A proline on a strand of bacteriophage lambda head decoration protein D lies at the heart of this binding site, where the first and third helices of a 91-residue minibinder close around it. Every structure described here is a model, and every gain, loss or lack of change is a computed estimate, not a measurement.

Target sequence: MKFTQKEYGSPIEILKFNDFKGEACMVSDSGVTADSNGNKIVKAGTPHPANDATCKGILLHDVDVTYGEAPGTRIFEGSIDNKKLAKNSVTVSAEAKSALPRVTFFD

Starting binder: SLYQRYLRIMRKPVRLVGRYQAFLGALGPGTDKGPLSKEYKREAIQIIRNQIRTAKEIRRDLRKLGEYDDADMVQRFIEHGERVLKAVKNN

That proline, Pro71, meets binder Val17, Tyr20 and Gln21 from helix 1, and Phe77 and His80 from helix 3. Helix 2 covers Phe3 near the target's N-terminus.

## Design 1: positions 43 and 76

Two binder mutations come together: glutamate 43 to tyrosine in helix 2 and arginine 76 to tyrosine in helix 3. The glutamate rests against target Phe3, while the arginine lies on target Met26 and forms a salt bridge with Glu69.

The calculation strongly disfavors the pair relative to the start, and yields no reliable bound structure. Losing the salt bridge or fitting in bulky rings could be responsible, but neither mutation can be singled out. Both are dropped.

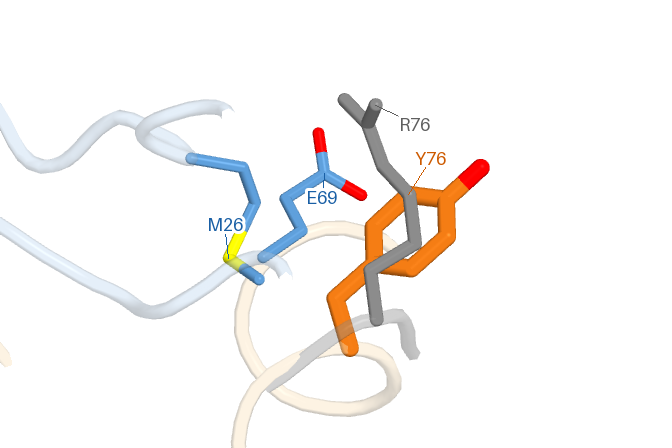
Arginine 76 to tyrosine near target Met26 and Glu69, with the old side chain gray, the new one orange and target residues blue. These views use one predicted model apiece and draw its polar contacts as dashes; the text follows the consensus of the predictions, so the two can differ.

## Design 2: position 73

In helix 3, the mutation is methionine 73 to glutamate. The methionine lies along target strand residues Ala24, Cys25 and Met26.

Predicted affinity decreases. Glutamate hydrogen-bonds to the backbone of target Met26 but gives up Ala24, and helix 1 loses contact with target Ala24 and His61. The hydrogen bond probably cannot repay the cost of stripping water from a carboxylate, and methionine stays.

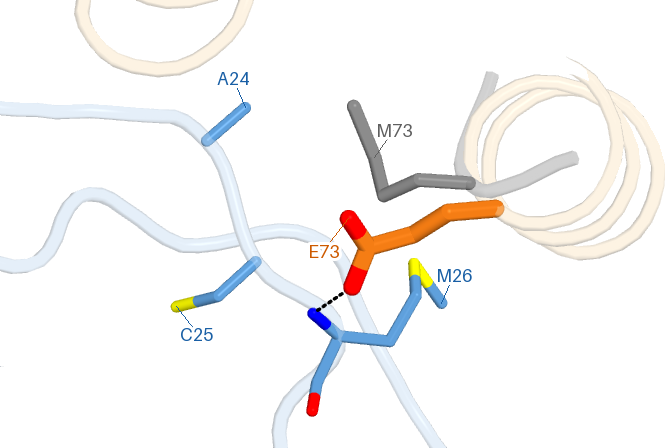
Methionine 73 to glutamate beside target Ala24, Cys25 and Met26.

## Design 3: position 18

This design changes glycine 18 to isoleucine in helix 1, where the glycine only grazes target Tyr8.

Predicted affinity increases sharply. Ile18 packs against target Leu60, the binder shifts, and its Met73 reaches target Pro71, although its Val14 leaves Ala24. Isoleucine likely buries hydrophobic surface that glycine leaves open, and may also steady the helix. This becomes the best design so far.

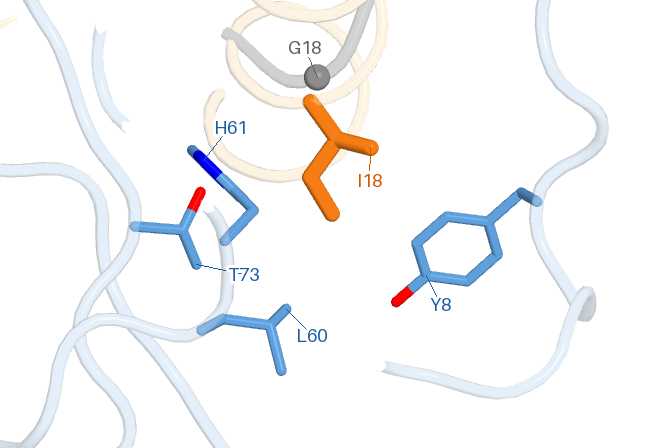
Glycine 18 to isoleucine among target Tyr8, Leu60, His61 and Thr73.

## Design 4: position 39

With Ile18 in place, helix 2 receives glutamate 39 to valine. The glutamate has no lasting contact with the target.

The mutation is computed to be neutral. Valine does not engage the target either, which probably explains why removing the charge matters so little. Glutamate is retained.

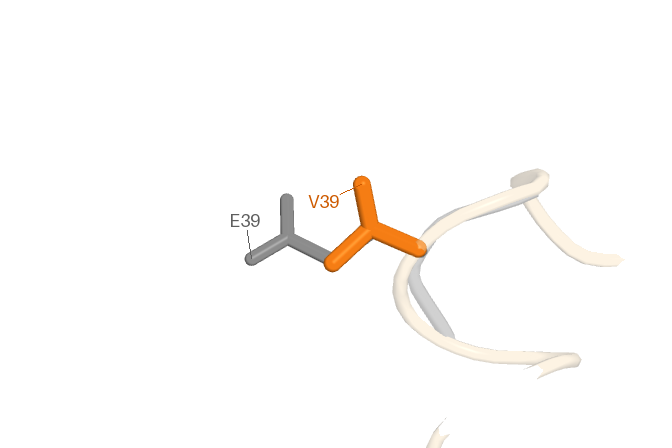
Glutamate 39 to valine, with the old binder overlaid on the new pose and no target residue near enough to draw.

## Design 5: position 19

Next is arginine 19 to threonine, at a helix 1 position that just brushes target Gln5.

Predicted affinity hardly moves. The shorter threonine makes no consistent contact, suggesting that the arginine's glancing touch is worth little. The mutation is not carried forward.

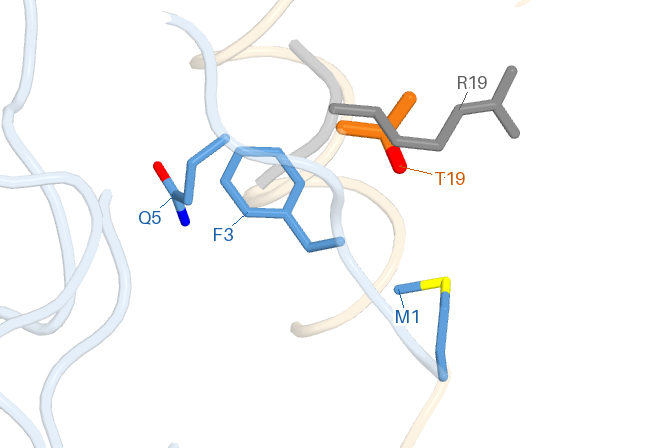
Arginine 19 to threonine near target Met1, Phe3 and Gln5.

## Design 6: position 80

Helix 3 takes histidine 80 to phenylalanine. The histidine sits against target Ala70 and Pro71.

This exchange is computed to be unfavorable. Phenylalanine touches the same residues, but the binder settles differently: its Phe77 gains target Ala24 and Met26, while its Met73 loses Met26 and Pro71 and its Val84 loses Tyr67. The larger, nonpolar ring seems to disturb its neighbors' packing, and histidine remains.

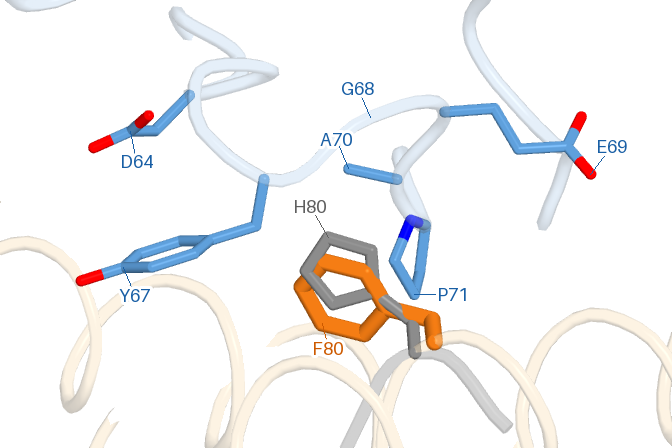
Histidine 80 to phenylalanine beside target Tyr67, Ala70 and Pro71.

## Design 7: position 31

Toward the end of helix 1, the mutation is threonine 31 to methionine. The threonine makes no regular contact with the target.

The calculation favors this design. Methionine itself only skims target Tyr67, but the binder repositions, and its Asp32 now packs against target Asn37 and hydrogen-bonds to Asn37 and Asn39. The benefit may therefore be indirect, arriving through the neighboring residue. Met31 joins Ile18 in the best design so far.

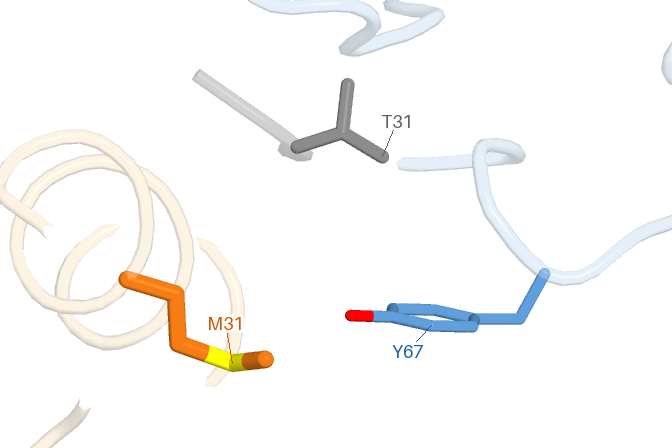
Threonine 31 to methionine near target Tyr67, with the old binder overlaid on the new pose.

## Design 8: positions 17 and 32

Helix 1 carries both valine 17 to lysine and aspartate 32 to glutamate. The valine covers target Pro71 and Gly72, and the aspartate bonds to target Asn37 and Asn39.

Predicted affinity decreases steeply, with no trustworthy placement of the binder. Lysine plausibly forces a long, charged chain into a snug spot, while glutamate may overreach the asparagines. Their effects cannot be separated, and neither is kept.

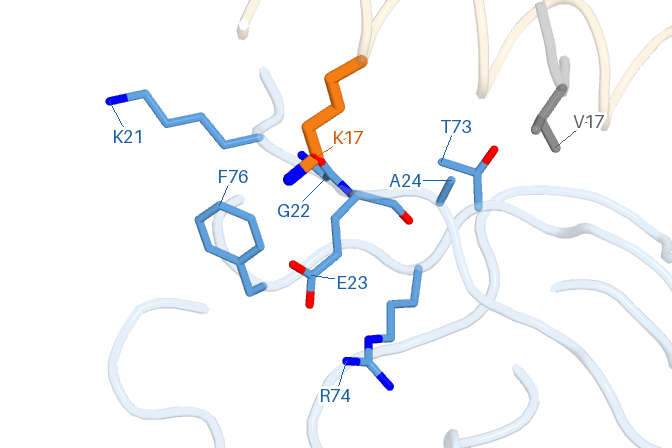
Valine 17 to lysine, overlaid on the earlier design's pose, near target Gly22, Glu23, Ala24 and Thr73.

## Design 9: positions 14 and 32

This design combines valine 14 to tyrosine with aspartate 32 to methionine. In helix 1, the valine contacts target Glu23, and the aspartate holds target Asn37 and Asn39.

The combination is computed to be highly unfavorable. Tyrosine spreads over target Gly22, Glu23, Ala24 and Thr73, while methionine touches Asn37 without the hydrogen bonds. Binder His80 gains target Tyr67, but binder Ile18 loses Leu60 and Met73 loses Pro71. The added contacts apparently cannot replace the lost packing and polar bonds, and both mutations are discarded.

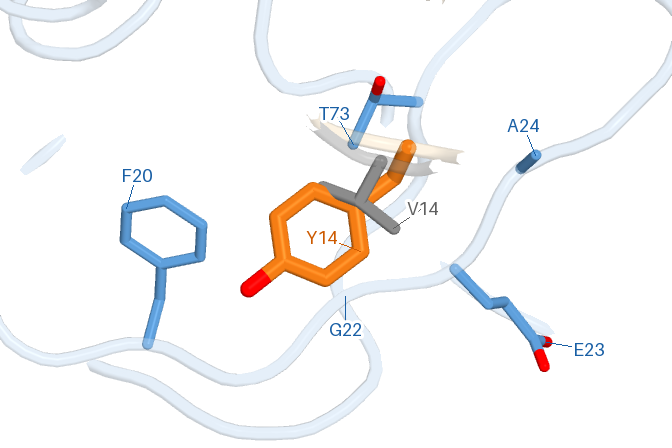
Valine 14 to tyrosine beside target Gly22, Glu23, Ala24 and Thr73.

## Design 10: positions 30 and 40

The mutations are glycine 30 to glutamate in helix 1 and tyrosine 40 to aspartate in helix 2. The glycine has no stable target partner, and the tyrosine leans on target Met1 and Phe3.

Predicted affinity increases. Both new side chains pack against target Lys2 and Phe3 and form salt bridges with Lys2. Binder Glu43 also gains contact with that lysine, including a hydrogen bond to its backbone. Surrounding a positive charge with acids is the likely benefit, though each mutation's share is unknown. Both enter the best design so far.

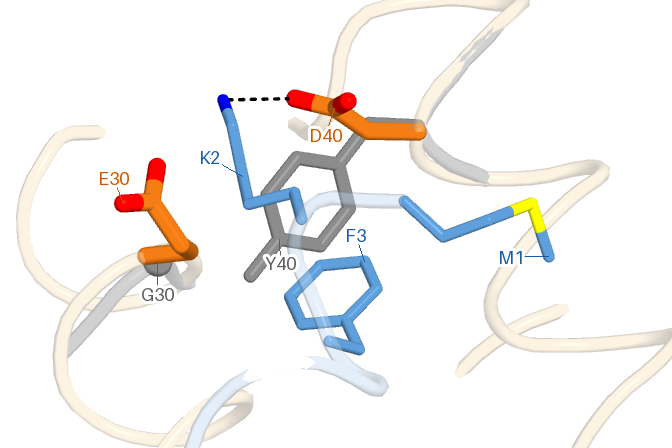
Tyrosine 40 to aspartate and glycine 30 to glutamate with target Met1, Lys2 and Phe3.

## Design 11: position 22

Helix 1 now takes alanine 22 to methionine. The alanine nestles against target Tyr8.

The calculation shows no clear preference. Methionine reaches target Pro11 instead, and binder Glu43 loses its packing against target Lys2. This looks like a trade of contacts with no net gain, and alanine stays.

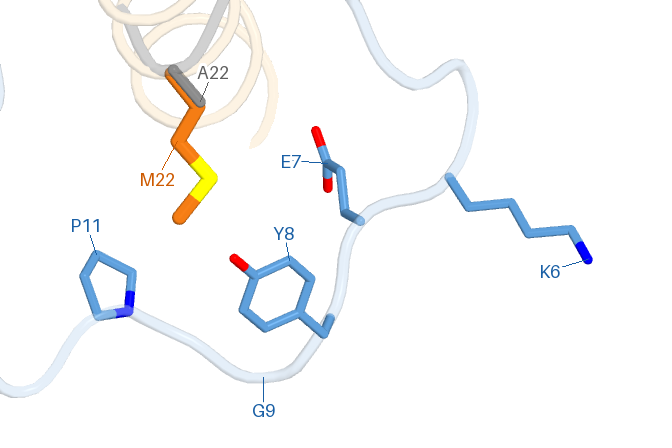
Alanine 22 to methionine near target Lys6, Tyr8 and Pro11.

## Design 12: position 80

Here the mutation is histidine 80 to arginine, replacing the ring that lies against target Ala70 and Pro71.

It is strongly disfavored by the calculation. Arginine keeps target Pro71, leaves Ala70, and engages Glu69 through a salt bridge and a backbone hydrogen bond. Meanwhile, binder Arg83 loses its bonds to the backbone of target Tyr67 and Glu69. The arginines may compete, but phenylalanine's result also suggests that this position suits a compact, polar ring. Histidine is kept.

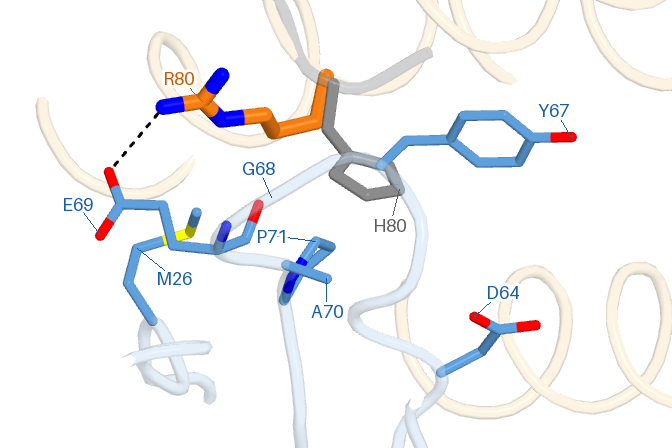
Histidine 80 to arginine beside target Tyr67, Glu69, Ala70 and Pro71.

## Design 13: positions 23 and 27

Phenylalanine 23 to leucine is paired with leucine 27 to isoleucine. Both original helix 1 residues touch target Phe3.

Predicted affinity is essentially unchanged. Ile27 maintains the contact, while Leu23 only grazes target Phe3 and Gln5. Other binder residues probably cover the target's ring well enough. The pair is not adopted.

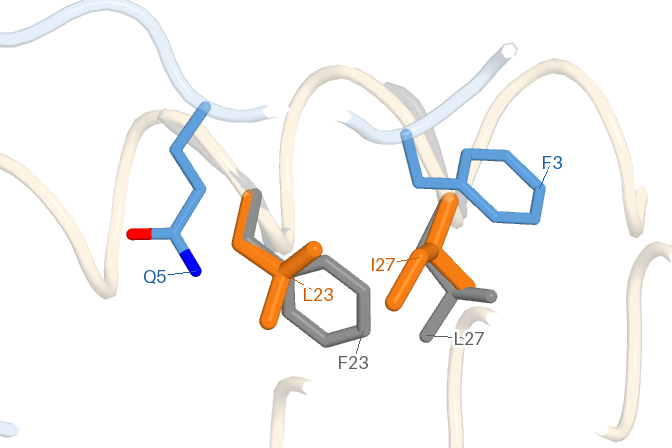
Phenylalanine 23 to leucine and leucine 27 to isoleucine near target Phe3 and Gln5.

## Design 14: positions 22 and 32

This design joins alanine 22 to tryptophan with aspartate 32 to threonine. The alanine meets target Tyr8, and the aspartate bonds to target Asn37 and Asn39.

Together they are computed to be neutral. Tryptophan lies on target Lys6 and Glu7, while threonine contacts target Asn37 and hydrogen-bonds to its backbone. A small polar residue may suffice at position 32, or the two effects may cancel. Neither is carried forward.

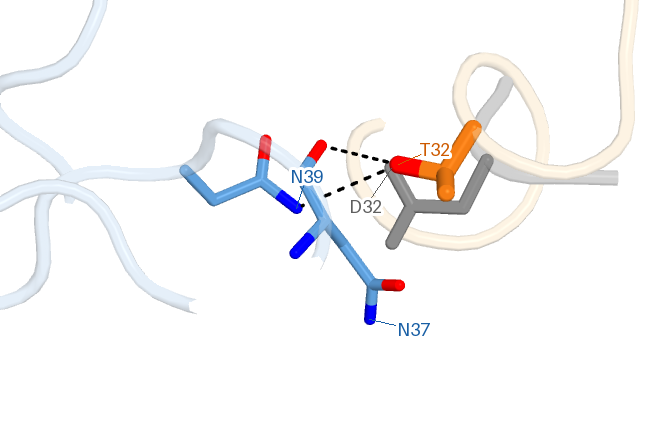
Aspartate 32 to threonine beside target Asn37 and Asn39.

## Design 15: position 83

In helix 3, arginine 83 to asparagine replaces a side chain that hydrogen-bonds to the backbone of target Tyr67 and Glu69.

The calculation registers little difference, although asparagine makes no lasting target contact. Water may substitute readily for these bonds, so their loss alone probably does not explain the result for arginine at position 80. Binder Arg83 remains.

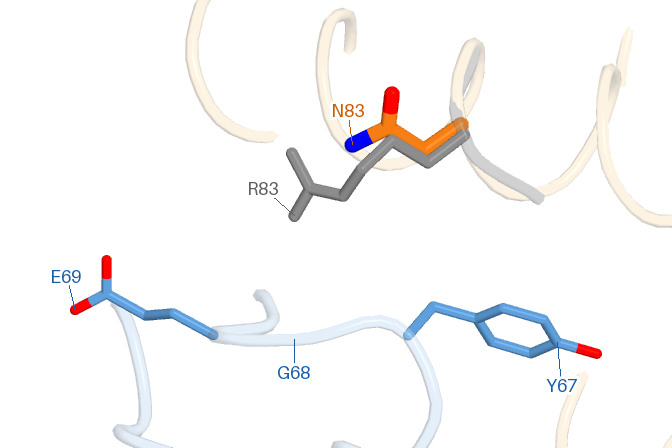
Arginine 83 to asparagine near target Tyr67, Gly68 and Glu69.

## Design 16: position 25

The mutation is glycine 25 to isoleucine in helix 1. This glycine lightly brushes target Tyr8.

Predicted affinity stays about level. Isoleucine only skims target Ile41, Asp62 and Asp64, while binder Gln21 adds packing against Asp64. Unlike binder Ile18, it seems to find no hydrophobic partner to bury firmly, and it is not retained.

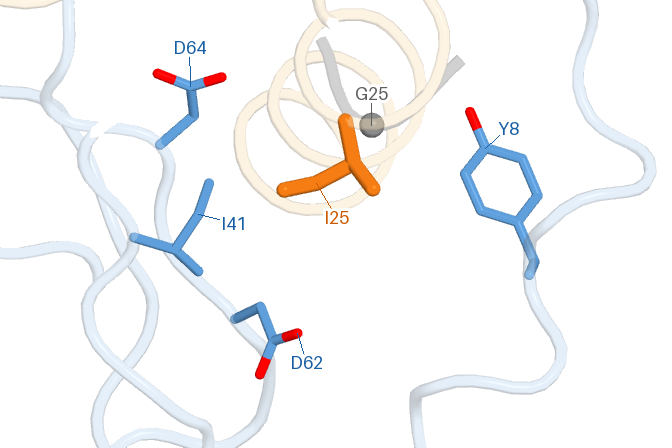
Glycine 25 to isoleucine among target Tyr8, Ile41, Asp62 and Asp64.

## What the target asks of a binder

Design 10 is the best overall and is strongly favored over the start by the calculation. It carries glycine 18 to isoleucine, glycine 30 to glutamate, threonine 31 to methionine and tyrosine 40 to aspartate, and its interface is modelled with confidence.

Final binder: SLYQRYLRIMRKPVRLVIRYQAFLGALGPEMDKGPLSKEDKREAIQIIRNQIRTAKEIRRDLRKLGEYDDADMVQRFIEHGERVLKAVKNN

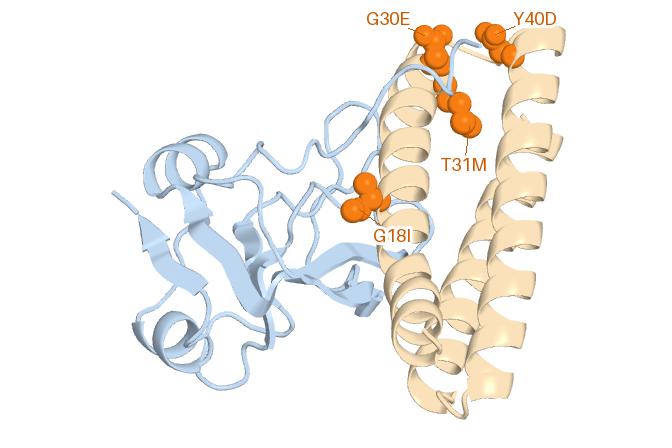
The final complex, with the target pale blue, the binder pale orange and side chains that differ from the start as orange spheres.

The predictions favor a closely fitted core around target Pro71, made of binder Val17, Tyr20, Gln21, Met73, Phe77 and His80, with hydrophobic Ile18 against target Leu60. Within it, they prefer methionine to glutamate at position 73, and histidine to phenylalanine or arginine at 80.

At the target's N-terminus, they favor acids at binder positions 30 and 40, tested only together, around Lys2, while nonpolar side chains cover Phe3. They also favor methionine at binder position 31, beside a short hydrogen-bonding residue at 32 that faces target Asn37. The substitutions tried at binder positions 19, 22, 23, 25, 27, 39 and 83 make little computed difference.

The predictions argue against adding charge or bulk to the core, even when a new hydrogen bond or salt bridge appears. Lysine at binder position 17 and tyrosine at 14, 43 or 76 also call for caution, though each is disfavored only as part of a pair.